# Side-chain swaps in a nanobody against an Actinomycetes carrier domain protein

The target was a carrier domain-containing protein from an Actinomycetes bacterium, possibly just one domain of the full protein. The site lay mostly on loops, including the N-terminus, with some helical surface, and it mixed hydrophobic, polar and charged side chains.

Target sequence: MISDPLELKVVAVVTRELSVPPGSINLLSTSDDVDRWDSLGHLQICMALEAEFGVSPGLEEVGQINSVPAIIEYLRGMGI

Starting nanobody: QVQLVESGGGLVQAGGSLRLSCAASGLTLSDYPVGWFRQAPGKEREFVAAINVRGKTNYADSVKGRFTISRDNSKNTQYLQMNSLKPEDTAVYYCAAARPGGSSSPPGILYWGQGTQVTVSS

Predicted complex (target, then binder):
Amino acid sequence: MISDPLELKVVAVVTRELSVPPGSINLLSTSDDVDRWDSLGHLQICMALEAEFGVSPGLEEVGQINSVPAIIEYLRGMGI
Amino acid sequence: QVQLVESGGGLVQAGGSLRLSCAASGLTLSDYPVGWFRQAPGKEREFVAAINVRGKTNYADSVKGRFTISRDNSKNTQYLQMNSLKPEDTAVYYCAAARPGGSSSPPGILYWGQGTQVTVSS
Repeated sequence: MISDPLELKVVAVVTRELSVPPGSINLLSTSDDVDRWDSLGHLQICMALEAEFGVSPGLEEVGQINSVPAIIEYLRGMGI
Repeated sequence: QVQLVESGGGLVQAGGSLRLSCAASGLTLSDYPVGWFRQAPGKEREFVAAINVRGKTNYADSVKGRFTISRDNSKNTQYLQMNSLKPEDTAVYYCAAARPGGSSSPPGILYWGQGTQVTVSS
């Protein structure tokens, strides 16, 4: 069941920035579950979120948004 | 065929507790990240809680400290213990299990339950 444009966009950003095969990332994916989601990959994801959504996560937020659900929650909290 | 079946929903007064269950067939829950989402009428679906294959839990900020996700592998069932319930928790709650990579389905593929209604009265 695919129902939410924001969810689709976030999955696409994470998939692209981590250079993982399509279908590797889903709505429950975390940095603990995805080997390529290391420190560099995470920084690249955060930079892409800035570019795509116009947000600027602070240092604390960068450390906290380490899963697809956390990213979505952060973006929704910013009004997106 | 994979099937996730929720139970344990109902009507409860604010401050009360409920425990939701999600029984799985057609997959071994301990092999998959699993979780709960909820959707109130007229609102977008939101994440509630998840537990990964290693047992690490994540919670939405709105439920931290009140909800606890767990798994009983002998019953192939995951649970959501919901305490200190608020009217804002009123929603249909969906169990989900995620297939890691290699699926032929679109991105974000989850197996979904049918949903169970939770109604919290003030």

Numbering runs sequentially along each chain rather than following an antibody scheme. All structures and outcomes here were computed rather than measured, so real binding may differ. Each round made one swap in the parent, meaning the best design up to that point. The first parent, the 122-residue starting nanobody, could not be placed reliably on the target.

## Round 1: N52W

The predicted binding outlook for N52W was negative. The swap replaced a small polar amide in CDR2 with a bulky indole, but neither version docked convincingly, so no contact could be blamed.

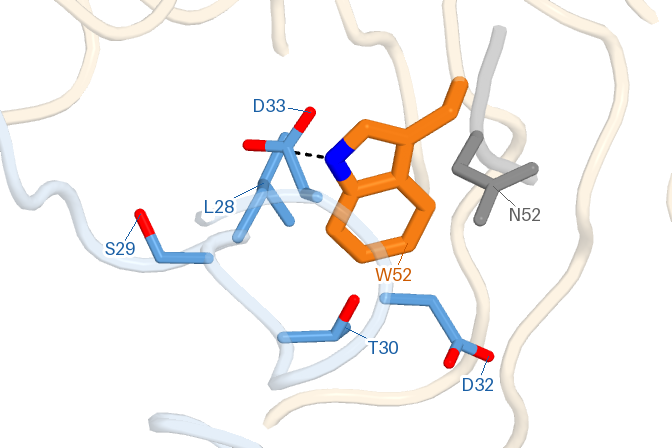
N52W, with the old side chain in gray, the new one in orange, and target Leu28, Ser29, Thr30, Asp32 and Asp33 in blue. In every panel, a dashed line is a polar contact in that particular model; the text follows the consensus of the predictions, so the two can differ.

## Round 2: G35A

Binding after G35A was predicted to be weaker. Alanine added a methyl group at the end of CDR1 and took away some backbone freedom. With the pose still uncertain, I could not tell which mattered.

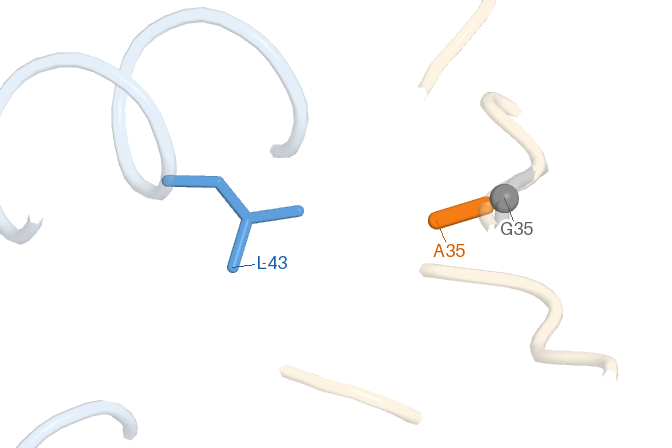
G35A near target Leu43, with the old binder laid onto the new pose.

## Round 3: A98M

The binder bearing A98M underperformed the parent in the prediction. A long, flexible side chain at the base of CDR3 offered more hydrophobic surface, yet no dependable interface emerged.

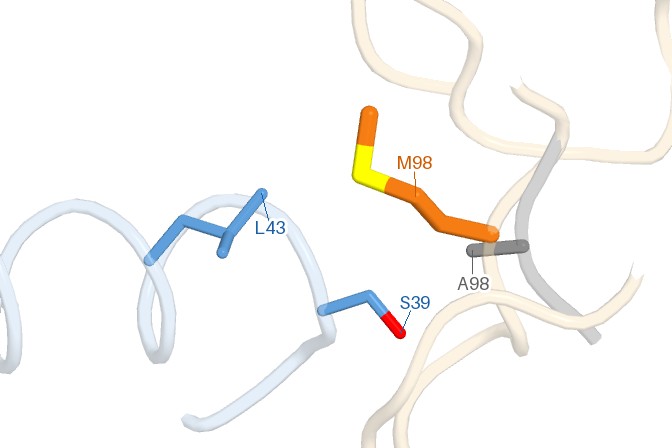
A98M near target Ser39 and Leu43, with the old binder superposed on the new pose.

## Round 4: R54L

Against the target, the R54L form was predicted to do worse than the parent. Leucine removed a positive charge and its hydrogen-bond donors from CDR2, and the docking remained unresolved.

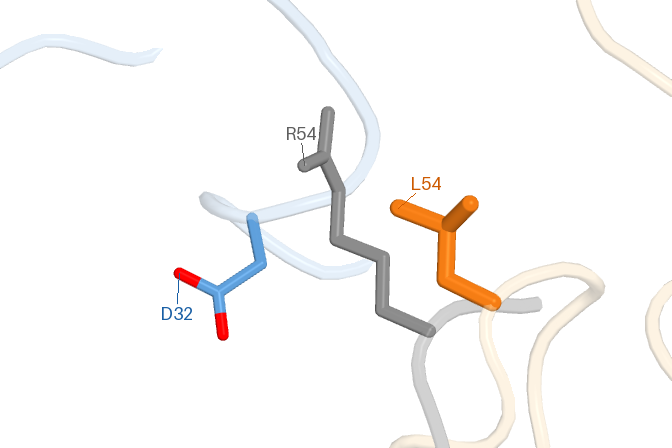
R54L, shown with target Asp32.

## Round 5: K56M

Here is what K56M did to this binder: it lowered the predicted affinity. Methionine kept much of the length of this CDR2 lysine but none of its charge. Again, the placement was too doubtful to interpret.

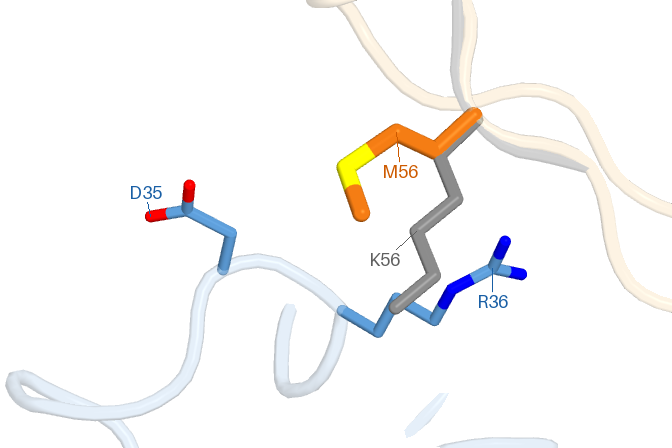
K56M near target Asp35 and Arg36, with the old binder laid onto the new pose.

## Round 6: A98Y

For A98Y, the computed binding outlook was unfavorable. Like methionine before it, an aromatic ring at the base of CDR3 failed to settle the nanobody on the target.

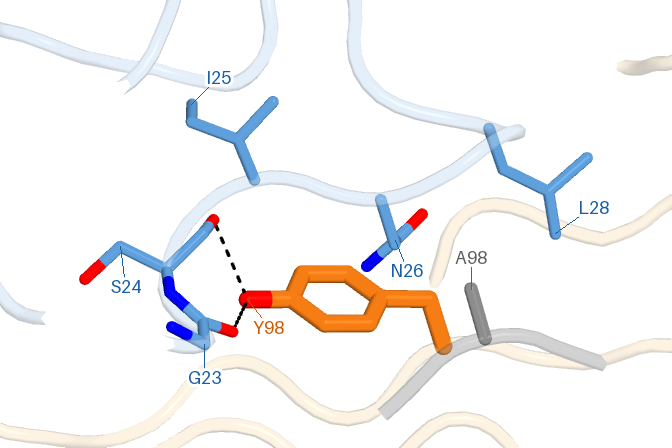
A98Y, shown with target Gly23 through Asn26 and Leu28.

## Round 7: R54H

Modelled binding was weaker after R54H, still without a trustworthy pose. Histidine is polar, but shorter than arginine and mostly neutral. Together with the leucine result, this suggested that arginine's charge or reach was useful in CDR2.

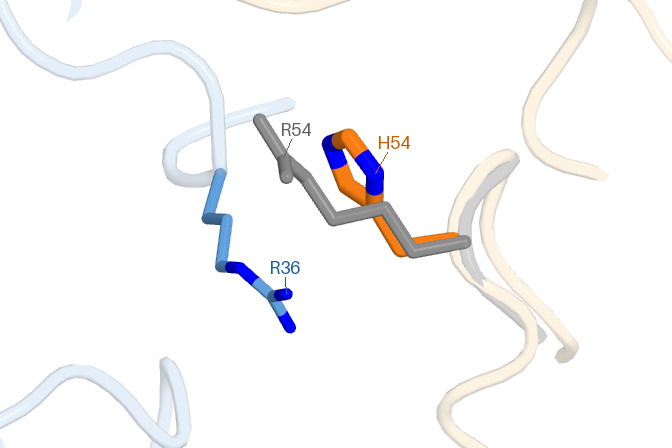
R54H near target Arg36, with the old binder superposed on the new pose.

## Round 8: G108W

The binder carrying G108W fell short of the parent in predicted binding. Tryptophan put a large ring where CDR3 had a flexible glycine, but there were no reliable contacts to explain the loss. The starting design remained the parent.

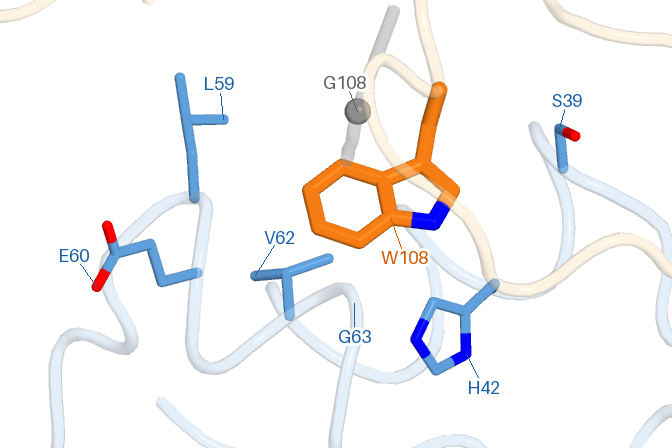
G108W near target Ser39, His42, Leu59 and Val62, with the old binder laid onto the new pose.

## Round 9: P33T

Against the target, the P33T form was predicted to perform far better than the parent. The nanobody now took up a well-defined position, with its Thr33 in CDR1 resting against target Leu28 and hydrogen-bonding to target Asp33.

Threonine suited that boundary, having a methyl group for the leucine and a hydroxyl for the carboxylate. Proline cannot donate a hydrogen bond and also constrains the backbone, so its removal may have contributed as well. P33T was carried forward.

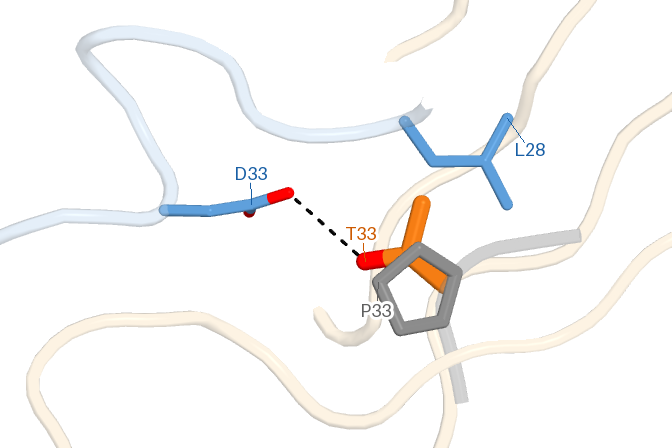
P33T, shown with target Leu28 and Asp33.

## Round 10: P107V

What P107V did was raise the expected affinity. In CDR3, Pro107 had lain against target Gly23, whereas valine only grazed it. Elsewhere, however, the binder's framework Phe47 gained packing against target Leu28.

My reading was that releasing the proline let the nanobody seat itself differently, trading a local contact for a more useful hydrophobic one. The parent became P33T/P107V.

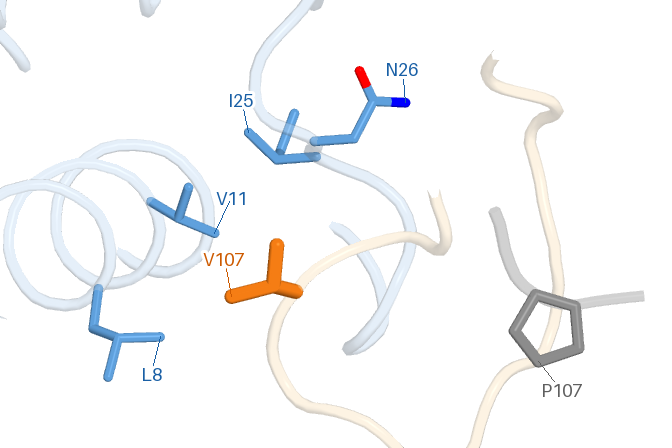
P107V near target Leu8, Val11, Ile25 and Asn26, with the old binder superposed on the new pose.

## Round 11: G35S

The predicted outlook for G35S was strongly negative. The binder's Gly35 had just brushed target Leu28, and with serine there the complex lost its well-defined pose.

Alanine had also lost at this position, though in the starting background. Both results fitted a need for glycine, perhaps to leave room for the target leucine or to preserve the local backbone shape.

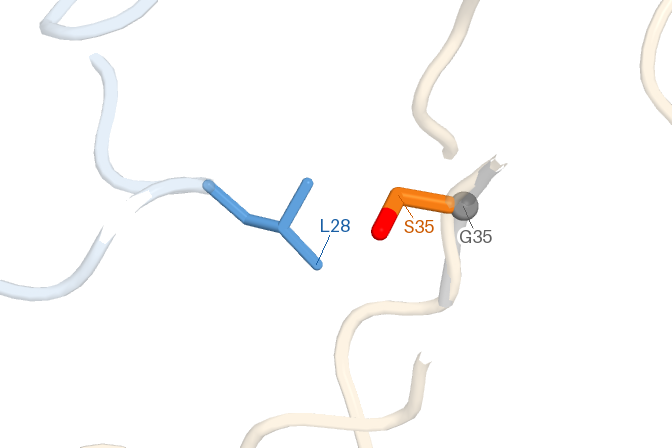
G35S near target Leu28, with the variant laid onto the earlier design's pose.

## Round 12: L110M

Binding after L110M was predicted to be stronger. Leu110 in CDR3 had already contacted target Leu27 and Leu28, and methionine kept those contacts while reaching target Asn26. The binder's Ala98 also came to rest against that asparagine.

An unbranched, flexible side chain probably followed the contour of this target loop better than a forked one, while staying hydrophobic. The parent became P33T/P107V/L110M.

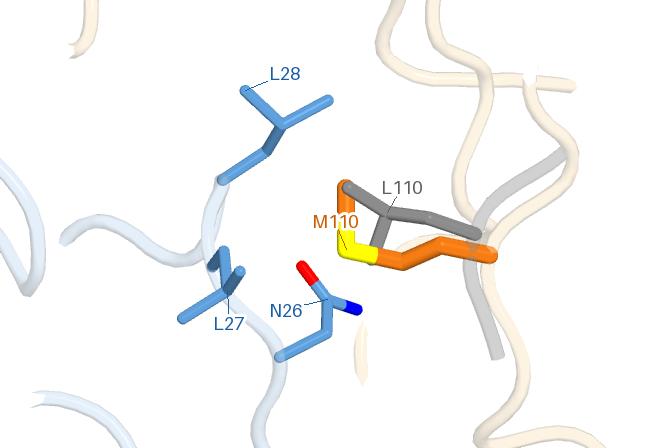
L110M, shown with target Asn26, Leu27 and Leu28.

## Round 13: A98N

The binder bearing A98N underperformed the parent by a wide margin in the prediction. Its Ala98 had sat against target Asn26 and Leu28. Asparagine retained that packing and added a hydrogen bond to target Asn26, so the contacts alone did not explain the drop. Crowding, or the cost of burying an amide, may have outweighed the new bond.

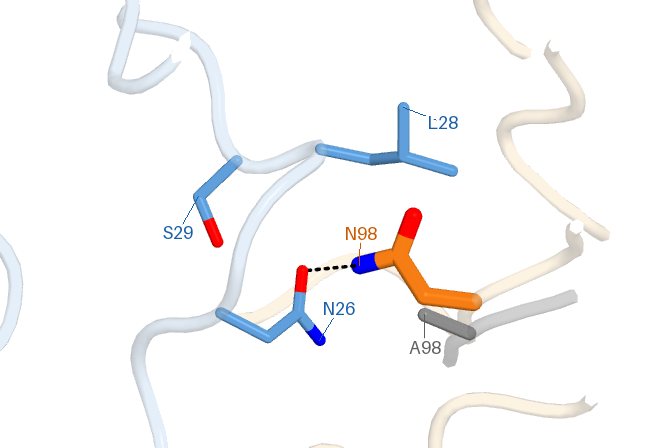
A98N, shown with target Asn26, Leu28 and Ser29.

## Round 14: S103V

Against the target, the S103V form was computed to fare worse than the parent. Neither serine nor valine at this CDR3 position touched the target consistently, so the interface offered no direct explanation. A beta-branched hydrophobic residue may have been less suited to the loop's shape or its exposure to water.

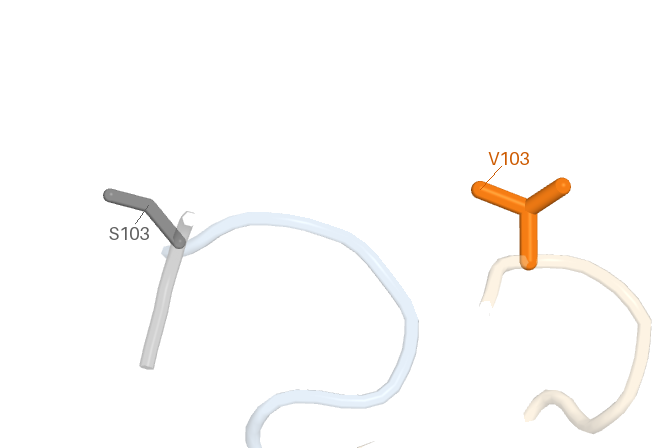
S103V, with the old binder laid onto the new pose and no target residue near enough to draw.

## Round 15: G108H

The effect of G108H was to lower the predicted affinity. Gly108 in CDR3 had only skimmed target Gly23, and histidine made fuller contact without any net benefit. Since tryptophan had lost here too, I suspected that the loop needed glycine's flexibility or small size.

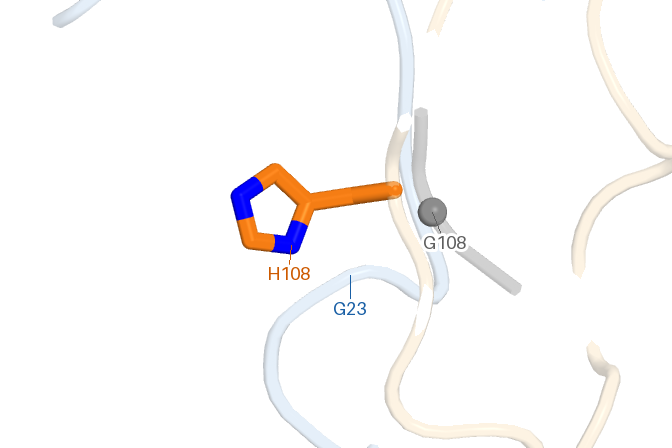
G108H, shown with target Gly23.

## Round 16: A98V

The modelled binding outlook for A98V was negative. Valine met target Asn26 and Leu28 just as alanine had, so no lost partner accounted for the result. Methionine, tyrosine, asparagine and valine differ in chemistry but are all larger than alanine. Limited space was the simplest inference, although the first two were tried before there was a reliable pose.

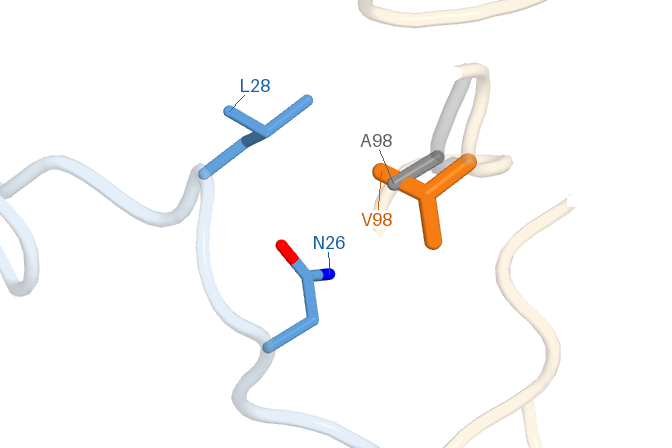
A98V, shown with target Asn26 and Leu28.

## The resulting design: P33T/P107V/L110M

The best design overall was P33T/P107V/L110M. It was predicted to bind far better than the starting nanobody, and its interface was modelled with confidence.

Final sequence: QVQLVESGGGLVQAGGSLRLSCAASGLTLSDYTVGWFRQAPGKEREFVAAINVRGKTNYADSVKGRFTISRDNSKNTQYLQMNSLKPEDTAVYYCAAARPGGSSSPVGIMYWGQGTQVTVSS

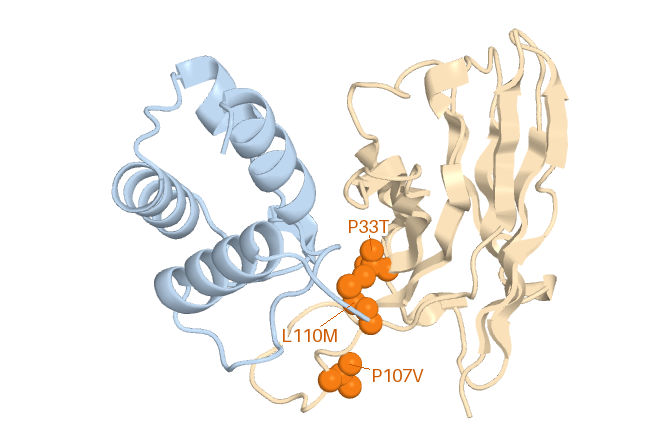
The whole final complex, with the target in pale blue, the binder in pale orange and the P33T/P107V/L110M side chains as orange spheres.

## What this target wants from a binder

The predictions favored a close, largely hydrophobic fit around target Asn26, Leu27 and Leu28. Target Leu28 was the center, contacted by the binder's Thr33, Phe37, Phe47, Ala98 and Met110. Framework aromatics extended the patch: Phe37 also met target Leu27, Phe47 met target Pro69, and Trp112 lay against target Met1 and Leu27.

In the binder's loops, the preferred residues were threonine at 33, valine rather than proline at 107, and a flexible hydrophobic methionine at 110. Thr33 kept its packing in the final model, but its earlier hydrogen bond was no longer evident, so that bond may not be essential.

Beside this patch, the models favored hydrogen-bond donors and positive charges in CDR2. The binder's Asn52 hydrogen-bonded to target Asp33, while its Arg54 formed a salt bridge with that aspartate and a hydrogen bond to the backbone of target Asp32. Binder Lys56 paired with the charge of target Asp32. These contacts may account for the early CDR2 losses, though only in hindsight.

In the framework, Arg45 formed a salt bridge with target Glu7 and hydrogen-bonded to the backbone of target Ile2. Binder Glu44 leaned on target Arg76 but sat near the like charge of target Asp4, as binder Asp61 did with target Glu73. Relieving those possible repulsions went untested.

Finally, the predictions favored keeping the binder's Gly35, Ala98, Ser103 and Gly108 small, and its Arg54 and Lys56 charged. They argued against enlarging those small residues merely to gain a contact, since both an added hydrogen bond at 98 and fuller packing at 108 came with weaker predicted binding.